Side-chain changes in a nanobody directed at a PIN domain protein

The target, a PIN domain-containing protein from Hyphomicrobiales: MIGLDTNILLRATLNDDPEQSKAAQRLLKSLRRDEPGFVNLPVLMEFFWVLRSRYKLPQARLAAVMRDLLGVEYIEFEALEVVGKALATYEAGTADFADMIIALRNRELGAVRTFTFDGGAAKSAPGMELLS

The starting nanobody, the binder: QVQLVESGGGLVQPGGRLRLSCAASGFTGVILAVQWYRQSPGTERELVAAIASLIDVTDYGDSVKGRFTISRDNAKTTVYLEMNSLKPEDTATYYCSADTWRGTYWGRGTQVTVSS

In silico complex, binder last:
Amino acid sequence: MIGLDTNILLRATLNDDPEQSKAAQRLLKSLRRDEPGFVNLPVLMEFFWVLRSRYKLPQARLAAVMRDLLGVEYIEFEALEVVGKALATYEAGTADFADMIIALRNRELGAVRTFTFDGGAAKSAPGMELLS
Amino acid sequence: QVQLVESGGGLVQPGGRLRLSCAASGFTGVILAVQWYRQSPGTERELVAAIASLIDVTDYGDSVKGRFTISRDNAKTTVYLEMNSLKPEDTATYYCSADTWRGTYWGRGTQVTVSS
Repeated sequence: MIGLDTNILLRATLNDDPEQSKAAQRLLKSLRRDEPGFVNLPVLMEFFWVLRSRYKLPQARLAAVMRDLLGVEYIEFEALEVVGKALATYEAGTADFADMIIALRNRELGAVRTFTFDGGAAKSAPGMELLS
Repeated sequence: QVQLVESGGGLVQPGGRLRLSCAASGFTGVILAVQWYRQSPGTERELVAAIASLIDVTDYGDSVKGRFTISRDNAKTTVYLEMNSLKPEDTATYYCSADTWRGTYWGRGTQVTVSS
């Protein structure tokens, strides 16, 4: 099992560096059942944030990139059920991806309430409560 | 069914111009990048131009810089290669390729012949 850092995913996705993008793509093509890639939550959340905030991808395009990534053969993801639910709500436009990850992962780990100053998060993410 | 279909090839005189098109259809996943490659008989396939699909980053082979321009339409379903100041050395079969998370897909190619 090979850990994949955020920049590997970014180079392969964006094709913005002739050498590093090809190297990242070769690595991803080399993954197999007996040696899969692994993406943890910090990497996945950073990947999403960079694409949304730095590269300004529109919601529909970013959702499609994320959905496609989750379906890549021989890549495993930390907390895939949480990630899938978070992405579904982002696709529907009903919640922010990071808010859903925070809330649902906390609940999965036994933290059934999550406090926030973000009114939008409190309204849309299960178990998130506005701290006032 | 996934398809890449090249068109716009043909016979042209030196100094002339052509516009190649690569039409993508049947893709269920995100196309991450599109490239144009070319190959002459007895040579290896060489990169001509590339365009990233999610951001507007382009790259060109040294032999075509300043003469060729890669672009895509507003709907991002067709990629173009504008070829100006064509030389006999540009004679080749031109292939379009698309990178996805599930691999690279290739068109069948279109012939470009530059001769006086």

The site combined helices and loops of the target. It offered nonpolar side chains (Ala12, Leu14, Leu28, Leu57, Ala64, Val65, Leu69, Val72), polar ones (Thr13, Asn15, Gln25, Tyr55) and charged ones (Asp16, Lys22, Lys29, Arg61, Asp68). Residues are numbered sequentially along each chain, without an antibody numbering scheme.

All three binding loops of the starting nanobody reached this surface. In CDR1, Val30 rested against the target's Ala64 and Val65 and made a backbone hydrogen bond to Asp68. CDR2 met the region around the target's Leu14, while CDR3 brought a tryptophan and charged side chains to the interface. Every structure and binding outcome described here was computed, and none was measured. Each candidate was built from the current lead, the best design up to that point, and compared with it.

1. With asparagine in place of Asp99 in CDR3, predicted binding was reduced. The aspartate had formed a salt bridge with the target's Lys22, whereas the neutral amide lay against Gln25. The binder's Trp101 also lost contact with the target's Ala12. Losing the charge pair may have mattered in this setting, though so may the small shift elsewhere in the loop. Asp99 was retained.

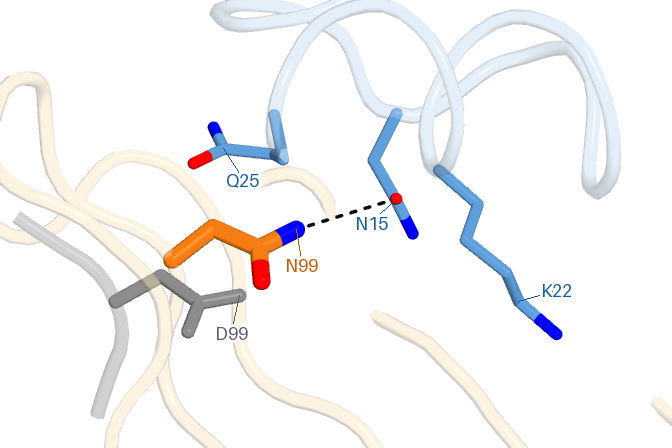
Asparagine in place of Asp99 near the target's Asn15, Lys22 and Gln25, with the old side chain in gray, the new one in orange and target residues in blue. Throughout, dashed lines are the polar contacts of just the one model drawn; a bond that most other predictions lack is treated as absent in the text.

2. Leucine in place of Ile55 in CDR2 was strongly disfavored by the calculation. Isoleucine had fitted against the target's Leu14, Asp16 and Tyr55, but with leucine the nanobody could not be placed reliably on the target. The two residues are isomers, which suggested that shape mattered: isoleucine branches at the beta carbon, next to the backbone, and leucine one carbon farther out. The change was dropped.

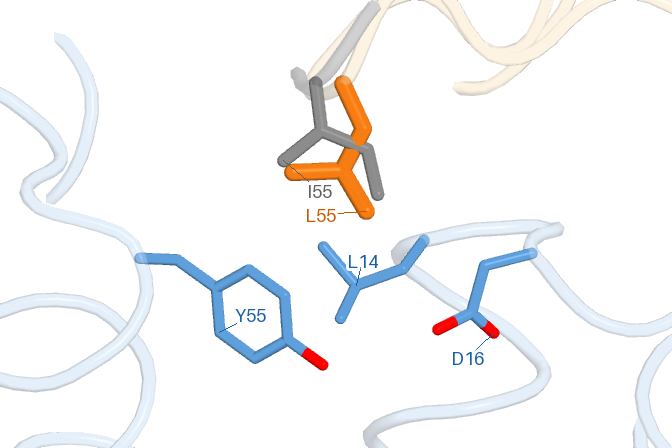
Leucine in place of Ile55, with the target's Leu14, Asp16 and Tyr55.

3. This candidate combined leucine in place of Gly29 in CDR1 with serine in place of Leu54 in CDR2, and the modelled interface deteriorated sharply. Gly29 had only grazed the target's Asp68, while Leu54 had lain against its Leu14, Arg61 and Val65. No dependable bound arrangement emerged. Serine is a poor chemical substitute for leucine on a largely nonpolar patch, but the damage could not be assigned to either change alone. Neither was kept.

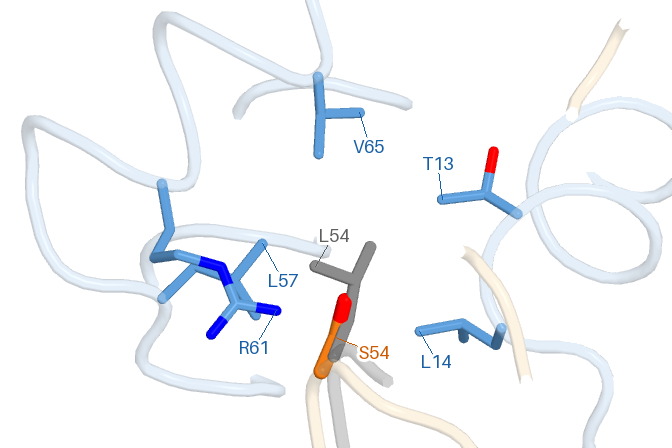
Serine in place of Leu54, with the target's Thr13, Leu14, Leu57, Arg61 and Val65.

4. Alanine in place of Leu54, made on its own, was expected to reduce affinity greatly. Again the complex could not be modelled with confidence. Alanine is nonpolar, but its methyl group was probably too short to reach across the target's Leu14, Arg61 and Val65 as leucine had. Leu54 stayed.

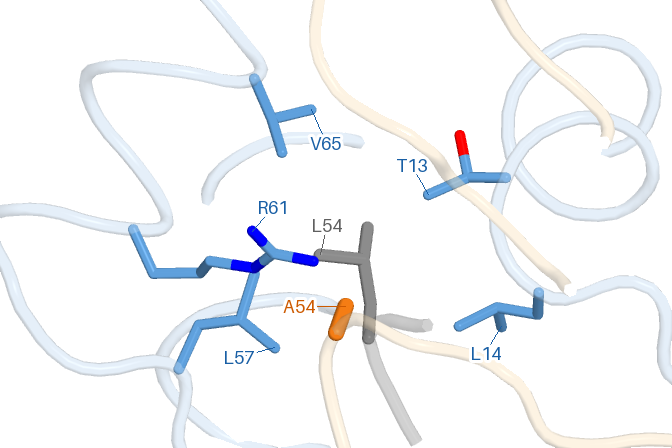
Alanine in place of Leu54, shown beside the target's Thr13, Leu14, Leu57, Arg61 and Val65.

5. Isoleucine in place of Leu54 left predicted binding essentially unchanged. It kept the contact with the target's Leu14 and exchanged Arg61 and Val65 for Leu57, while the binder's Ala52 came to rest against the target's Asn15. A branched nonpolar side chain of the same volume could apparently use this patch in a different way to similar effect. With nothing gained, the current lead kept leucine.

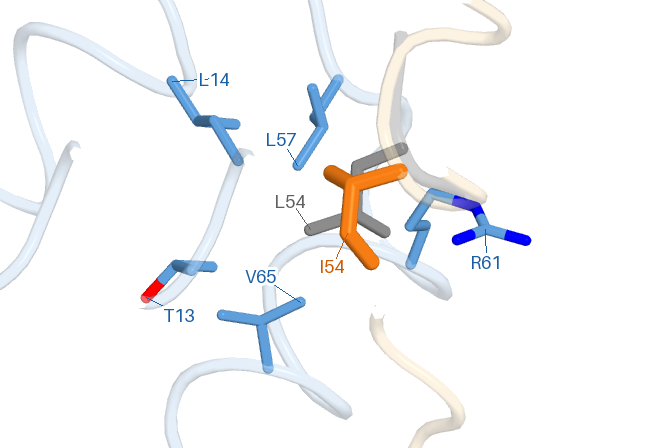
Isoleucine in place of Leu54, among the target's Thr13, Leu14, Leu57, Arg61 and Val65.

6. The modelled interface improved with threonine in place of Gly29 in CDR1. Where glycine had made only a glancing approach to the target's Asp68, threonine sat firmly against it. A small polar side chain suits an acidic neighbor, and threonine may also have restrained the loop more than flexible glycine did. The salt bridge from the binder's Asp99 to the target's Lys22 disappeared, so a favorable prediction did not require that pair. This candidate became the current lead.

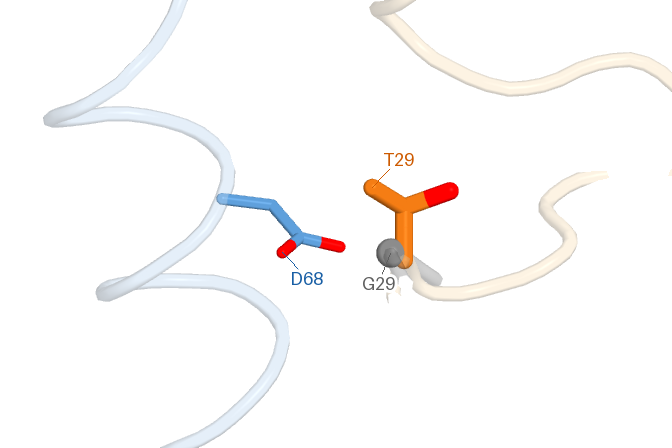
Threonine in place of Gly29, next to the target's Asp68.

7. Leucine in place of Thr28, the neighboring CDR1 position, reduced predicted binding. Both side chains stayed at the very fringe of the target's Asp68, so the contacts did not explain the result. The current lead kept Thr28.

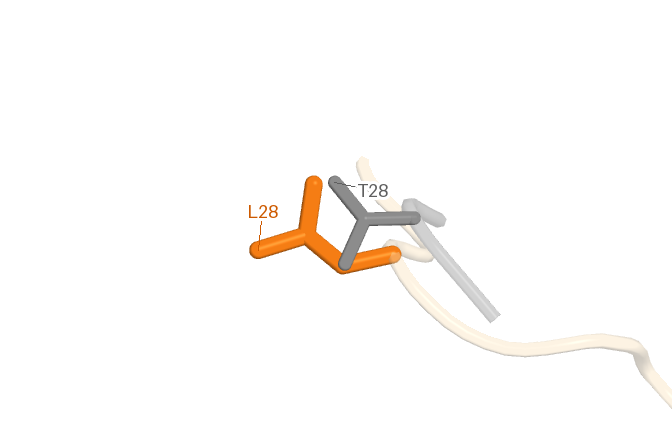
Leucine in place of Thr28, with no target residue close enough to be drawn.

8. Threonine in place of Ile31 in CDR1 was disfavored by the calculation. Isoleucine had made no consistent contact with the target, and threonine only brushed its Arg61. However, the binder's Leu54 lost its hold on the target's Leu14. Ile31 may therefore have helped position the loops from within the nanobody, a role the smaller, polar threonine would fill less well. The change was discarded.

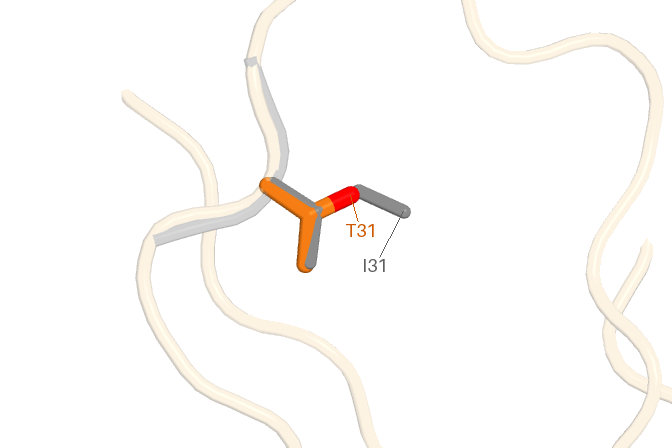
Threonine in place of Ile31, with no target residue near enough to appear.

9. With glutamine in place of Leu32 in CDR1, predicted binding fell steeply. Leucine had pressed against the target's Thr13, whereas glutamine formed a hydrogen bond to the backbone of its Ala12. An amide gives up bonds to water when it enters an interface, and the new bond probably could not repay both that cost and the lost nonpolar contact. Leu32 remained.

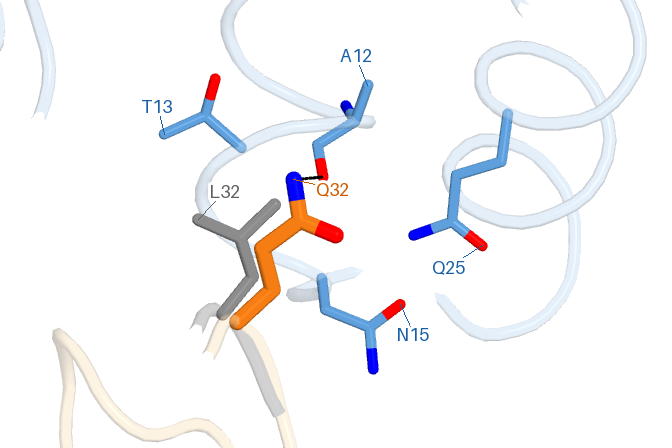
Glutamine in place of Leu32, with the target's Ala12, Thr13, Asn15 and Gln25.

10. Phenylalanine in place of Leu54 was expected to reduce affinity markedly. In the current lead, leucine contacted the target's Leu14, Leu57, Arg61 and Val65, and the ring reached all of these and Thr13 as well. Wider contact thus did not mean a better fit. Taken with the alanine and isoleucine results, this suggested a space suited to a medium-sized aliphatic group, where a rigid ring sat awkwardly. Leucine was kept.

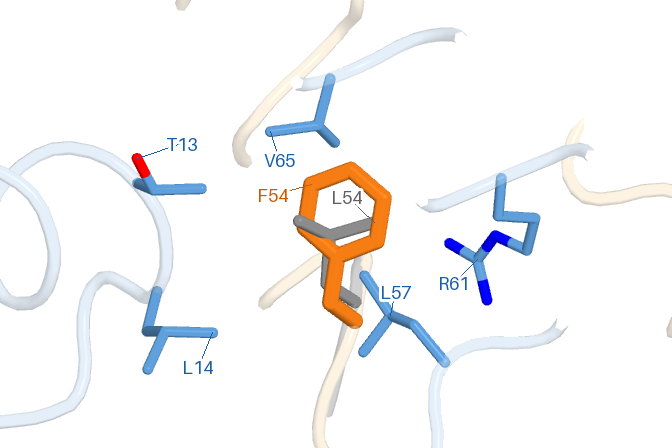
Phenylalanine in place of Leu54, surrounded by the target's Thr13, Leu14, Leu57, Arg61 and Val65.

11. Leucine in place of Trp101 in CDR3 improved predicted binding. Tryptophan had spread over the target's Thr13, Leu28, Asp68, Leu69 and Val72, while leucine settled on Asp68 and Leu69. The binder's Arg102 gained contact with the target's Gly71, and its Leu54 lost contact with the target's Val65. The narrower footprint did not itself explain the gain, though a smaller nonpolar group may have let the loop sit more comfortably. This candidate became the current lead.

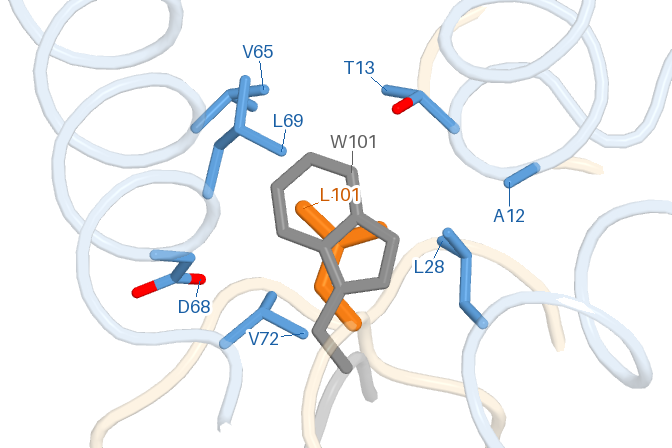
Leucine in place of Trp101, with the target's Ala12, Thr13, Leu28, Val65, Asp68, Leu69 and Val72.

12. The modelled interface deteriorated severely with methionine in place of Ile55. Of isoleucine's partners on the target, Leu14, Asp16 and Tyr55, methionine retained only the tyrosine. As with leucine earlier, nonpolar character was not enough, and the flexible, unbranched chain presumably could not reproduce isoleucine's compact shape. Ile55 stayed.

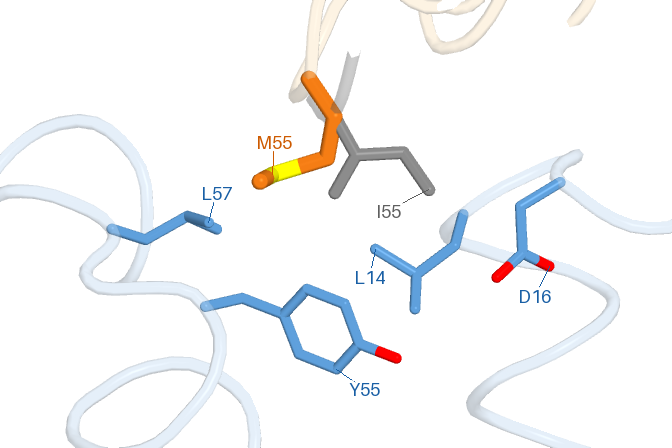
Methionine in place of Ile55, near the target's Leu14, Asp16, Tyr55 and Leu57.

13. Aspartate in place of Ile55 greatly reduced predicted binding, and the calculation found no trustworthy placement for the nanobody. Besides abandoning isoleucine's shape, the change would have put a negative charge near the target's Asp16 and nonpolar Leu14, which probably compounded the mismatch. It was not carried forward.

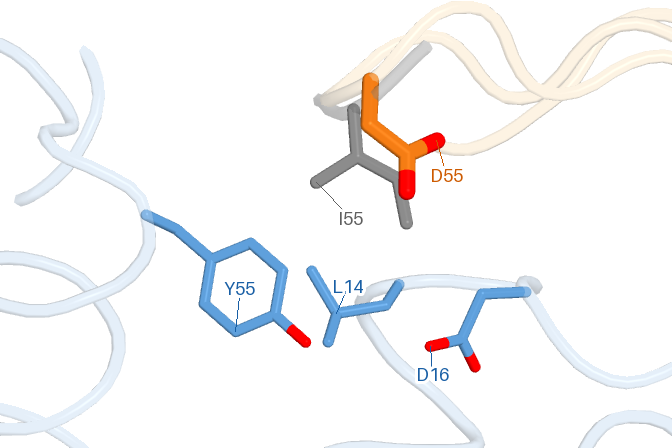
Aspartate in place of Ile55, beside the target's Leu14, Asp16 and Tyr55.

14. Leucine in place of Ala33 in CDR1, together with lysine in place of Val57 in CDR2, was expected to enhance affinity. Leucine kept alanine's contact with the target's Asn15 and offered it more surface. Valine had skimmed the target's Asn15 and Asp16, while lysine skimmed only Asp16, where its positive charge may have helped even without a salt bridge. Elsewhere, the binder's Leu54 regained the target's Val65, and Leu101 reached Thr13. Against this, the binder's Ile55 lost the target's Leu14, Thr104 lost a hydrogen bond to Lys29, and the framework's Arg72 came close to the target's like-charged Arg61. Neither change could be credited separately, and both entered the current lead.

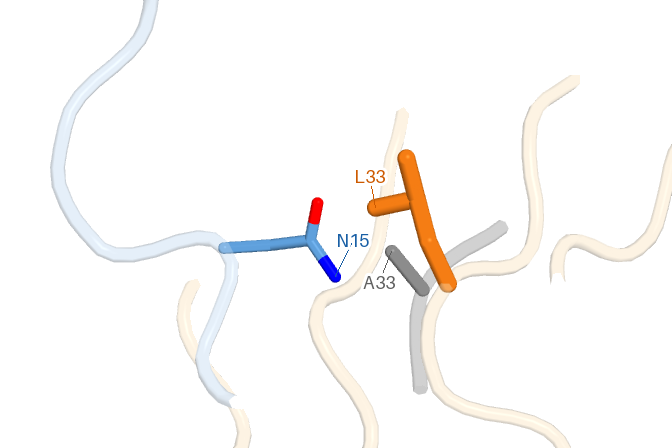
Leucine in place of Ala33, against the target's Asn15.

15. Predicted binding was about the same with aspartate in place of Thr104 in CDR3. Threonine had by now only a marginal contact with the target's Lys29, and aspartate made a salt bridge to it. Meanwhile, the binder's Leu101 lost contact with the target's Thr13 and Val72. That loss may have offset the new pair, or the pair may have been worth little in competition with water. Thr104 was retained.

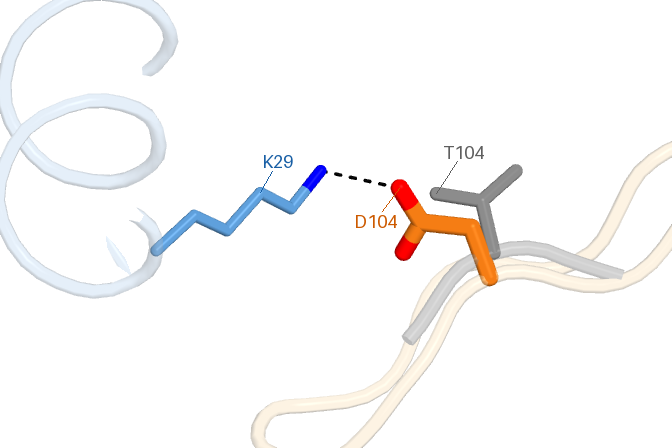
Aspartate in place of Thr104, with the target's Lys29.

16. The calculation strongly disfavored leucine in place of Ile55 combined with phenylalanine in place of Arg102 in CDR3. Leucine contacted the target's Leu14 and Tyr55, where isoleucine had contacted Asp16 and Tyr55. Arginine had only skirted the target's Asp68 and Gly71, whereas phenylalanine lay against both and against Val72. The binder's Leu54 lost the target's Leu57, and Leu101 lost Thr13. Leucine at position 55 had already fared badly alone and was the likelier cause, leaving the effect of phenylalanine unresolved. Both changes were dropped.

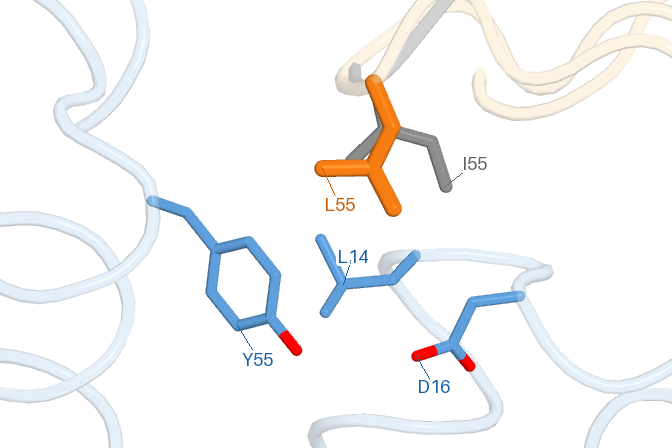
Leucine in place of Ile55, shown with the target's Leu14, Asp16 and Tyr55.

17. Phenylalanine in place of Leu101 and glutamine in place of Arg102 together left predicted binding effectively unchanged. The ring met the same target residues as leucine: Thr13, Asp68, Leu69 and Val72. Glutamine remained peripheral, as arginine had been, lightly touching the target's Asp68, Gly71 and Val72. The framework's Lys76 also approached the target's like-charged Arg61. The similar contacts suggested some tolerance at both positions, although opposing effects could have cancelled. The current lead stood.

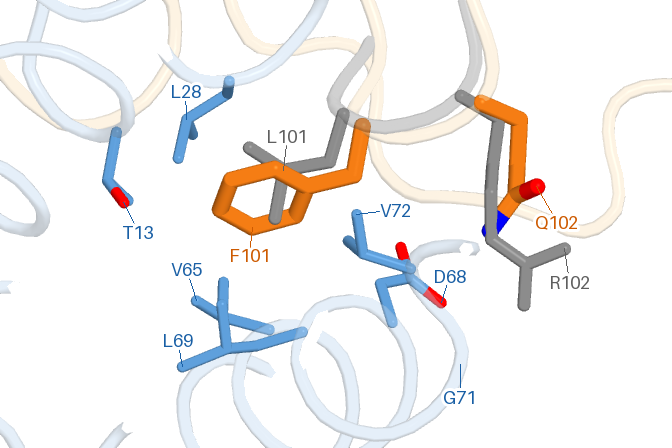
Phenylalanine in place of Leu101 and glutamine in place of Arg102, with the target's Thr13, Leu28, Val65, Asp68, Leu69, Gly71 and Val72.

The best design overall was candidate 14: QVQLVESGGGLVQPGGRLRLSCAASGFTTVILLVQWYRQSPGTERELVAAIASLIDKTDYGDSVKGRFTISRDNAKTTVYLEMNSLKPEDTATYYCSADTLRGTYWGRGTQVTVSS

It carried threonine in place of Gly29, leucine in place of Ala33, lysine in place of Val57 and leucine in place of Trp101. Its predicted binding was greatly improved over the start, and its interface was modelled with confidence.

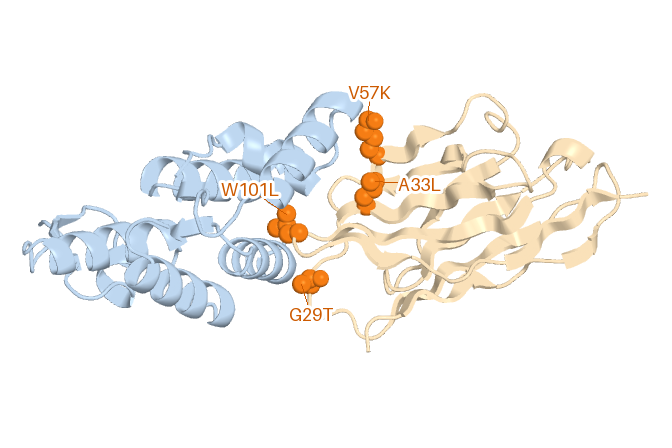
The whole final complex, with the target in pale blue, the binder in pale orange and the side chains that differ from the start as orange spheres.

For this target, the predictions favored a mostly nonpolar interface with closely matched shapes. In CDR2, they favored leucine or isoleucine at position 54, on the patch formed by the target's Leu14, Leu57, Arg61 and Val65, and only isoleucine among the residues tried at position 55, beside the target's Asp16 and Tyr55. In CDR1, they favored threonine at 29 against the target's Asp68, leucine at 32 against its Thr13, and keeping Thr28 and Ile31. Val30, never varied, held the target's Ala64, Val65 and Asp68. Leu33 and Lys57 were favored as a pair, near the target's Asn15 and Asp16. In CDR3, position 101 did better with leucine than tryptophan against the target's Asp68 and Leu69, and phenylalanine was tolerated alongside Gln102.

The predictions argued against alanine or an aromatic ring at binder position 54, against leucine, methionine or aspartate at 55, and against trading the nonpolar contact at 32 for a hydrogen bond. Asparagine at 99 was also disfavored, yet a new salt bridge to the target's Lys29 brought no net gain. Throughout, the fit of a side chain was a better guide to predicted binding than the breadth of its contacts.